# Fitting a nanobody to a DUF6950 surface

How do you bind a surface that is greasy and charged at once? Our target, a DUF6950 domain-containing protein from Hyphomicrobiales, presents hydrophobic side chains among lysines, arginines and exposed backbone. A binder has to cover the nonpolar parts while compensating any polar group it takes out of water.

Here is the target: MNLKAFIEAPRHHAWGGVDGDDCMTLLATWVAEITGVDPAASLRGTYRDREGADAIIAEAGGMVPLVERLVLPSLCRRVQLPADGDIAVVAGPDGHEAGAIRFGPLWAMMSLRGVMAKRWDAKAIWRPIHA

And here is our starting nanobody, 125 residues long: QVQLQESGGGLVQAGGSLRLSCAASGRTLDNVAVGWYRQAPGKEREFVATILEDILIKYADSVKGRFTISRDNAKNTVYLQMNSLKPEDTAVYYCAAAIELIISEPVRESQYDYWGQGTQVTVSS

Predicted structure:
Amino acid sequence: MNLKAFIEAPRHHAWGGVDGDDCMTLLATWVAEITGVDPAASLRGTYRDREGADAIIAEAGGMVPLVERLVLPSLCRRVQLPADGDIAVVAGPDGHEAGAIRFGPLWAMMSLRGVMAKRWDAKAIWRPIHA
Amino acid sequence: QVQLQESGGGLVQAGGSLRLSCAASGRTLDNVAVGWYRQAPGKEREFVATILEDILIKYADSVKGRFTISRDNAKNTVYLQMNSLKPEDTAVYYCAAAIELIISEPVRESQYDYWGQGTQVTVSS
């Protein structure tokens, strides 16, 4: 599936990333499309609300360490400059973090209302490795 | 805080073309989705097209292939080029801006925060 089709596809928010995605699992669904391997497979369905998601993030030491544990070294490599289809942890003005996918000059992310795109700052960027 | 002014409407023969303009003031259109809606007499307002940056563009099926939405950043203006016009395209056309657009759903008018006053397009047979 190409990037534009993936970003524009009908999607809805679901804590735990089963039959939907949340702010952590959307980037994993994209990595699975590129690599054929779902980095979040072991996490899907193990939590069902914000508190459960926050606990997973806290246990990992933050969203950046969590994503690195899931995608390095076999599924992605760390990069410094974004390109289309890269994944990232981004932060908004209030410091709110989300997993995101690079789409032109924007970062696409899952919100409670669905996928939206913003120019938030990236804390870390990874590039999926094509299979 | 965004003010939108439509222009370019008028009377045109079927098969003809018009270009609508939506000039924005109050803020730049960077990171702002701009869309066109239209309302014919006695009908509900319907989606026509939307653009976010130069990379996300959507059209209603009824206008796809005939209408083109575009953006000129230097003029802070969005255009709707309407070709092969039909009498059923007759409507008031509204420009609208959304600060946050949900792109994984059909575009709903409730997502747009700011609206212009509209410009009349009349297509005669």

Every structure and every verdict here comes from computation, with no affinity actually measured. Numbering runs sequentially along each chain rather than following an antibody scheme. Each variant is built on the best design so far, which I call the template, and is compared with it. Substitutions are always in the binder, and I will flag target residues as we go.

## L52V+S104K

Basically, L52V+S104K pushes predicted binding sharply downward. In the template, L52 in CDR2 rests against target L106, while S104 in CDR3 hydrogen-bonds to the backbone of target R11 and V115. The variant cannot be placed reliably, so we can only infer the cause. Valine may not reach far enough, and lysine brings a long, positive side chain toward an arginine.

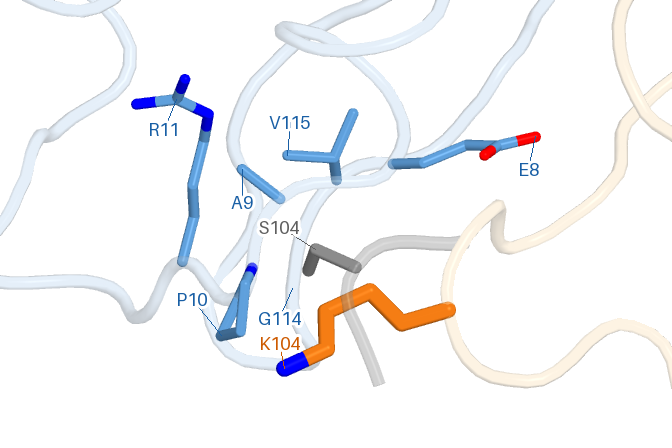
S104K beside target E8, R11 and V115, with the old side chain in gray, the new one in orange and target residues in blue. Dashes in these pictures mark polar contacts in a single prediction; the text goes by what most predictions agree on, which may be fewer bonds.

## I102Y+I103R

I102Y+I103R yields a binder predicted to grip the target far less firmly than the template does. In CDR3, I102 normally lies against target R113 and G114. Its neighbor I103 touches target I7 and V115 and pairs its backbone with that valine. No dependable arrangement emerges for the variant. Arginine seems a poor match for those nonpolar partners, although the bulky tyrosine could contribute too.

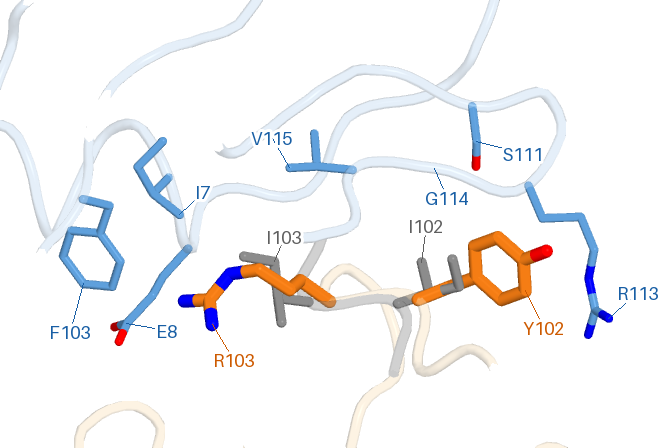
I102Y+I103R with target I7, R113, G114 and V115.

## I55V+I103Y

With I55V+I103Y, the binder is expected to hold the target less firmly. The template's I55, in CDR2, covers target F103, G104 and P105. Valine takes away a carbon there, while tyrosine puts a large ring where binder I103 meets target I7 and V115. Crowding by that ring is plausible, but the new contacts are too uncertain to tell.

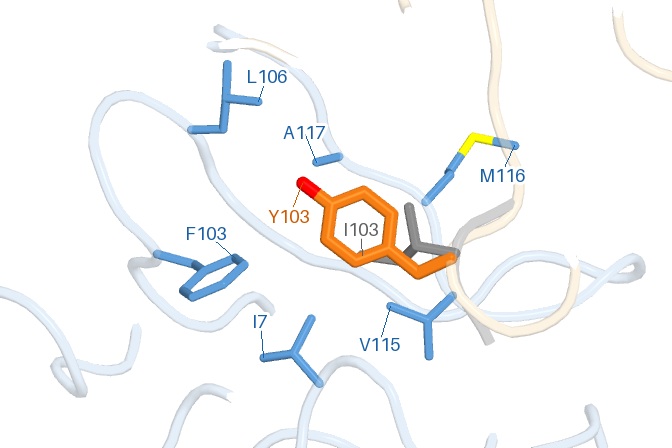
I103Y with target I7, F103, L106 and V115.

## L52E+I102L

As a result of L52E+I102L, predicted affinity toward the target is lost. Again we have no trustworthy bound structure. Glutamate would place a charge against target L106, where the template offers a leucine, and stripping water from a charge is costly. I102L keeps the hydrophobicity but moves the branch point, which might spoil the fit against target R113 and G114.

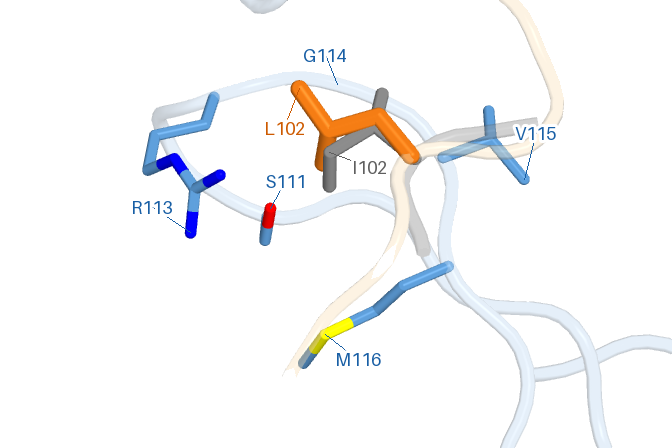
I102L near target R113, G114 and V115.

## L52I+S104I

Engineered into the template, L52I+S104I loosens modelled binding. The variant's position on the target is unresolved, so consider what it gives up. Isoleucine at 104 has no hydroxyl to offer the backbone of target R11 and V115, and isoleucine at 52 presents a different shape to target L106. Either could matter, and the starting design remains our template.

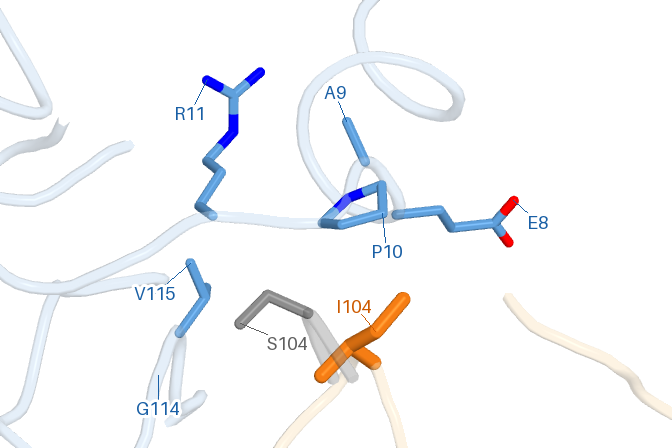
S104I alongside target P10, R11 and V115.

## E53D+E100N

Basically, E53D+E100N pushes predicted binding upward. In CDR2, D53 keeps the salt bridge to target R119 and the contact with target L106, using a shorter side chain. In CDR3, N100 replaces glutamate's packing and salt bridge at target K118 with a hydrogen bond. Notice that a design can give up a salt bridge and still improve, perhaps because shorter side chains lose less freedom on binding. Both substitutions enter the template.

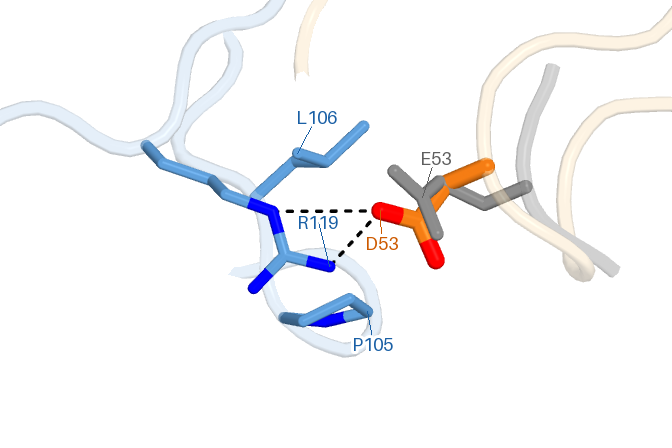
E53D with target P105, L106 and R119.

## L52W+L101M

L52W+L101M yields a binder that, in the model, grips less firmly than this new template. W52 retains the contact with target L106 and also reaches target A117. M101, like the leucine before it, only grazes target V115 and M116. Meanwhile, binder N31 loses its hydrogen bond to the backbone of target R119. One reading is that the large indole gains contact by nudging CDR1 out of place.

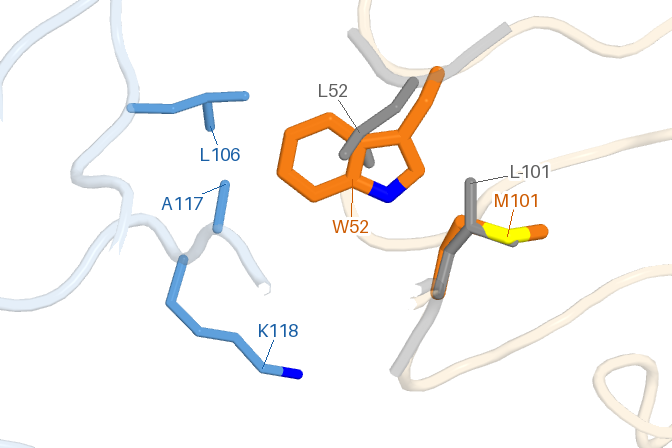
L52W+L101M with target L106, A117 and K118.

## I103W+S104F

With I103W+S104F, the binder is predicted to hold the target far less firmly. The template's I103 and S104 make backbone-to-backbone hydrogen bonds with target V115 and R11, respectively, and such bonds require a close approach. Two adjacent aromatic side chains probably obstruct that approach, though the variant gives no reliable structure to check.

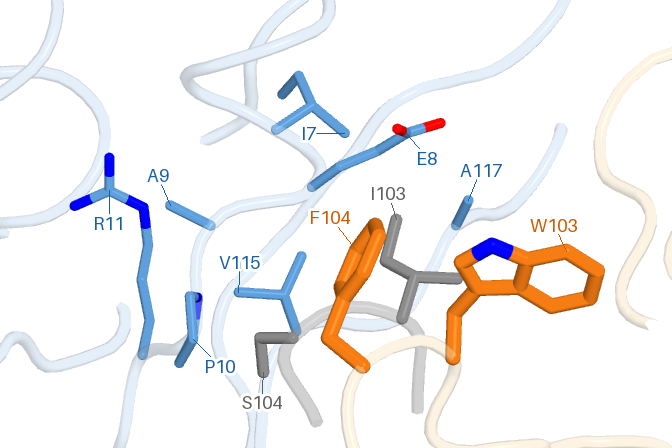
I103W+S104F among target I7, P10, R11 and V115.

## D53Y+S104V

As a result of D53Y+S104V, computed affinity falls. Y53 leans on target G104 and P105, abandoning target L106 and the salt bridge to target R119. V104 loses serine's hydrogen bonds and merely brushes the stretch around target A9. The changes spread: binder N31 and I99 lose hydrogen bonds to target R119 and K118, respectively, and binder I55 leaves target P105. Removing polar anchors from two loops may unsettle the whole fit.

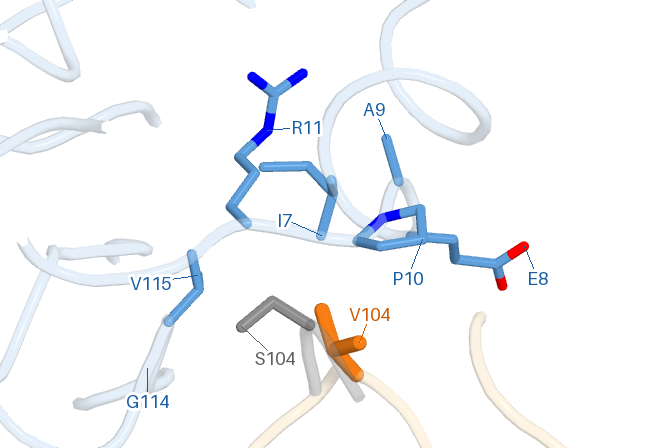
S104V near target I7, E8, A9 and R11.

## N31D+I55V

Engineered into the template, N31D+I55V greatly tightens predicted binding. In CDR1, N31 already touches target R119 and hydrogen-bonds to its backbone. D31 keeps both interactions and adds packing and a salt bridge with target K118, even though binder R27 now sits near that same positive charge. V55 keeps target F103 but lets go of target G104 and P105. I suspect the new salt bridge matters most, but this pair alone cannot establish it. We carry both forward.

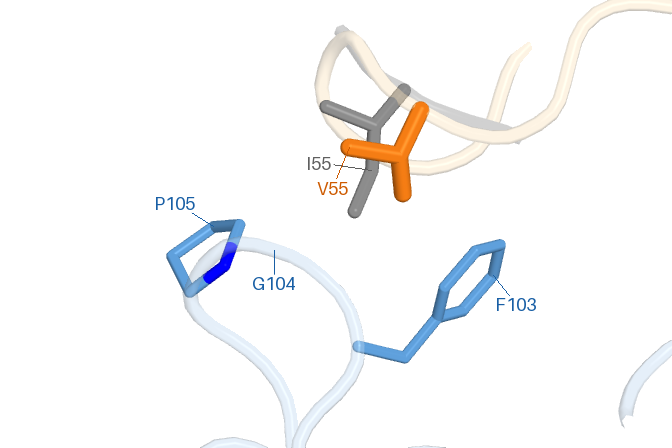
I55V beside target F103, G104 and P105.

## D31Y+L101M

Basically, D31Y+L101M pushes modelled binding steeply downward. Y31 still lies against target R119, but the hydrogen bond there and the salt bridge to target K118 are gone. Binder V55 gains contact with target P105, and binder R27 no longer sits close to target K118, yet these do not compensate. Since position 101 stays at the fringe of the interface, losing the aspartate is the likelier cause.

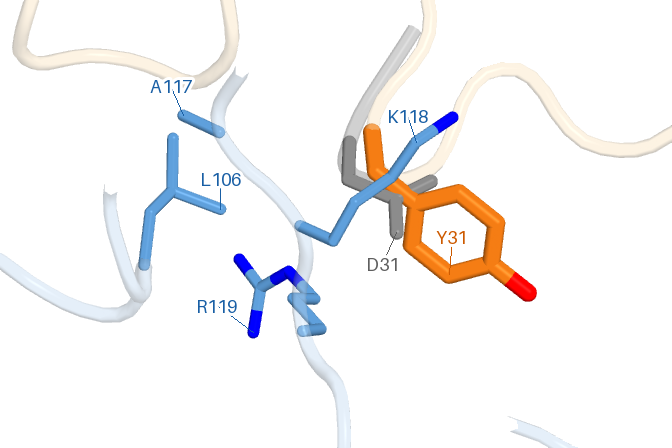
D31Y with target A117, K118 and R119.

## D30P+S104A

D30P+S104A yields a binder expected to grip about as firmly as the template. P30 stays against target R119 but loses a backbone hydrogen bond to it. A104 gives up serine's hydrogen bonds and only skims target E8, A9 and P10. Next door, binder I103 trades its packing against target V115 for target E8 and M116, which may offset those losses. So the serine hydroxyl looks dispensable here. We keep the template as it is.

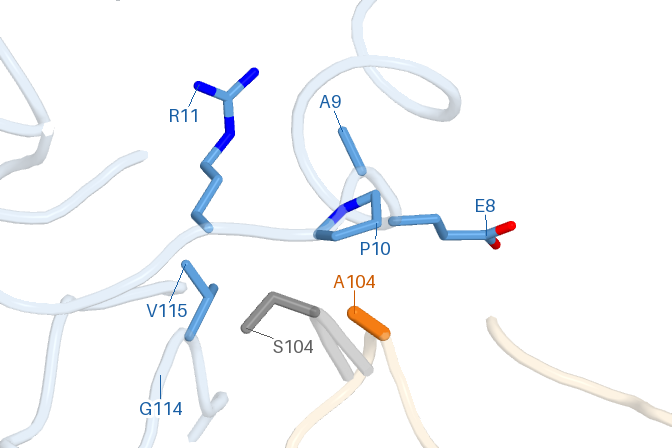
S104A next to target E8, A9 and P10.

## S104D+P106A

With S104D+P106A, the binder is predicted to hold the target more firmly. D104 keeps a hydrogen bond to the backbone of target R11, leaves target V115 and settles against target P10. Neither proline nor alanine at 106 makes lasting contact. Elsewhere, binder K58 gains a salt bridge to target E8, and binder I103 adds contacts with target E8 and M116. Removing proline may let CDR3 reseat, or aspartate may suit the nearby arginine. Both join the template.

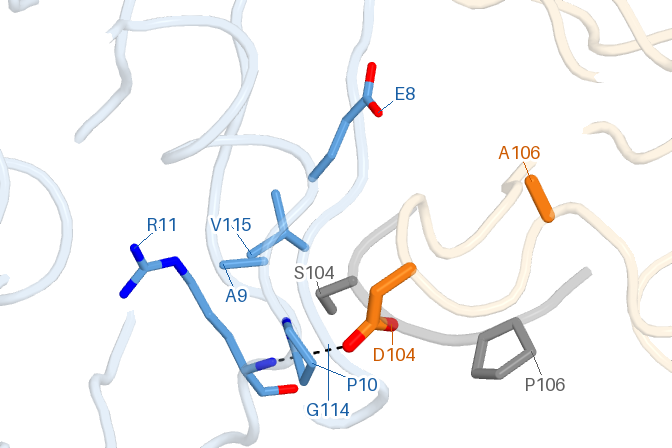
S104D+P106A with target E8, P10, R11 and V115.

## V55I+D104S

As a result of V55I+D104S, predicted affinity is essentially neither gained nor lost. I55 touches target L106 as well as target F103. S104 stays against target P10 without the hydrogen bond to target R11, and binder I103 loses its packing against target V115. Both substitutions restore starting residues, so unless their effects cancel, N31D and P106A probably explain more of the earlier gains than their partners do. The template keeps V55 and D104.

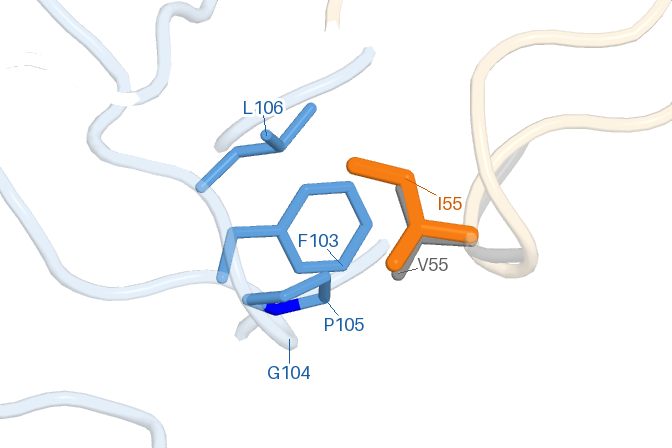
V55I with target F103, P105 and L106.

## D31T+V55A

Engineered into the template, D31T+V55A severely loosens modelled binding. T31 makes no persistent contact, so aspartate's interactions with target K118 and R119 disappear. A55 still reaches target F103, while binder N100 comes away from target M116. Alanine's smaller surface may cost something, but once again a large drop accompanies removal of the charge at 31.

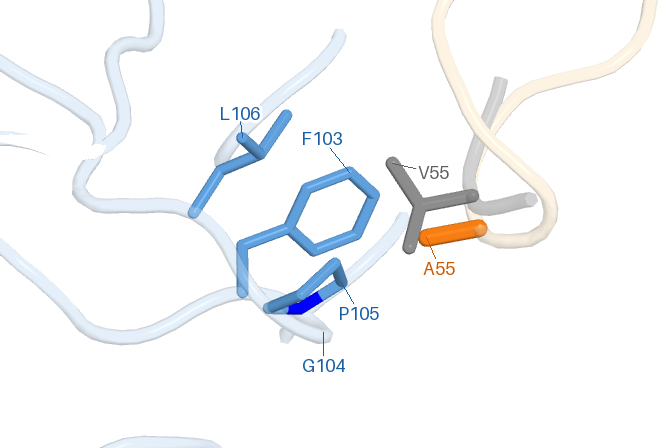
V55A near target F103, G104 and P105.

## I102Q+D104M

Basically, I102Q+D104M pushes computed binding a long way down. Q102 keeps target R113 but loses target G114. M104 lies along target P10 and R11 without aspartate's hydrogen bond. Binder N100 also loses its hydrogen bonds to target R113 and K118, and binder I103 its packing against target V115. That pattern suggests a broader disturbance of CDR3, which either substitution could start.

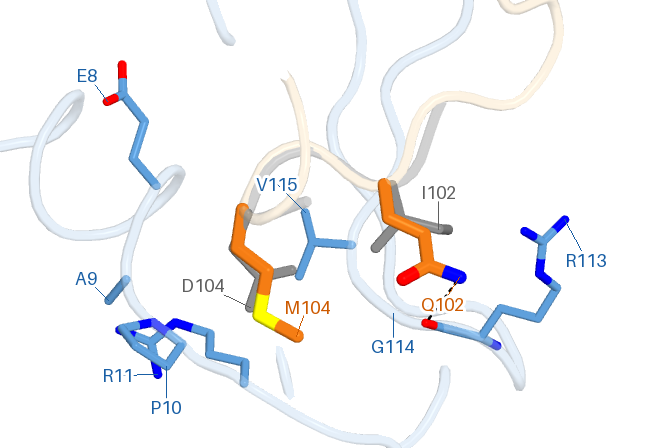
I102Q+D104M among target P10, R11, R113 and G114.

## N100W+L101W

N100W+L101W yields a binder predicted to grip less firmly than the template. W100 keeps the backbone hydrogen bond to target R113 and spreads over target M116, K118 and W120, but loses asparagine's hydrogen bond to the lysine. W101 hardly engages target V115 and M116, and binder L56 gains contact with target F103. Apparently the extra packing does not repay the lost hydrogen bond or the cost of accommodating two indoles.

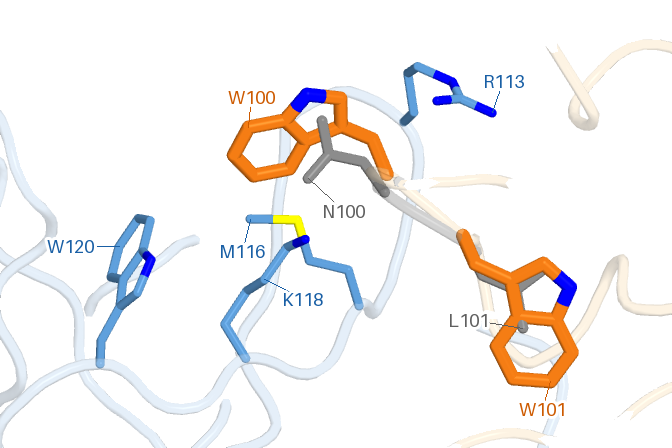
N100W+L101W with target R113, M116, K118 and W120.

## N31D+E53D+I55V+E100N+S104D+P106A

The best design of the series carries these six substitutions. It is predicted to bind far better than the start, and its interface is modelled with confidence.

Here is its sequence: QVQLQESGGGLVQAGGSLRLSCAASGRTLDDVAVGWYRQAPGKEREFVATILDDVLIKYADSVKGRFTISRDNAKNTVYLQMNSLKPEDTAVYYCAAAINLIIDEAVRESQYDYWGQGTQVTVSS

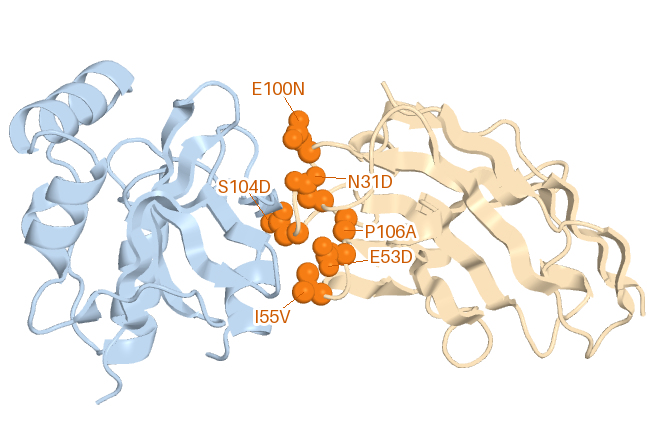
The whole final complex, with the target in pale blue, the binder in pale orange and side chains that differ from the start as orange spheres.

So what does this target want from a binder? The predictions favor short acidic side chains facing its basic pair: binder D31 for target K118, and binder D53 for target R119. The case for D31 is strongest, while a neutral asparagine at 100 supplies another hydrogen bond to that lysine.

They also favor medium-sized aliphatic residues for packing: L52 against target L106, valine or isoleucine at 55 against target F103, I102 over target R113 and G114, and I103 against target I7 and V115, with its backbone paired to that valine. At binder position 104, small residues fit: aspartate, serine and alanine each appear in designs that fare well. Alanine at 106 may help indirectly, through loop shape.

The predictions disfavor larger or branched hydrophobic residues and lysine at 104, removal of the acids at 31 and 53, and aromatic bulk at 52 or from 100 through 103. Because the substitutions come in pairs, each of these preferences is an inference. Together they describe a binder that matches the target's charges with short side chains and lets CDR3 lie close to the target's backbone.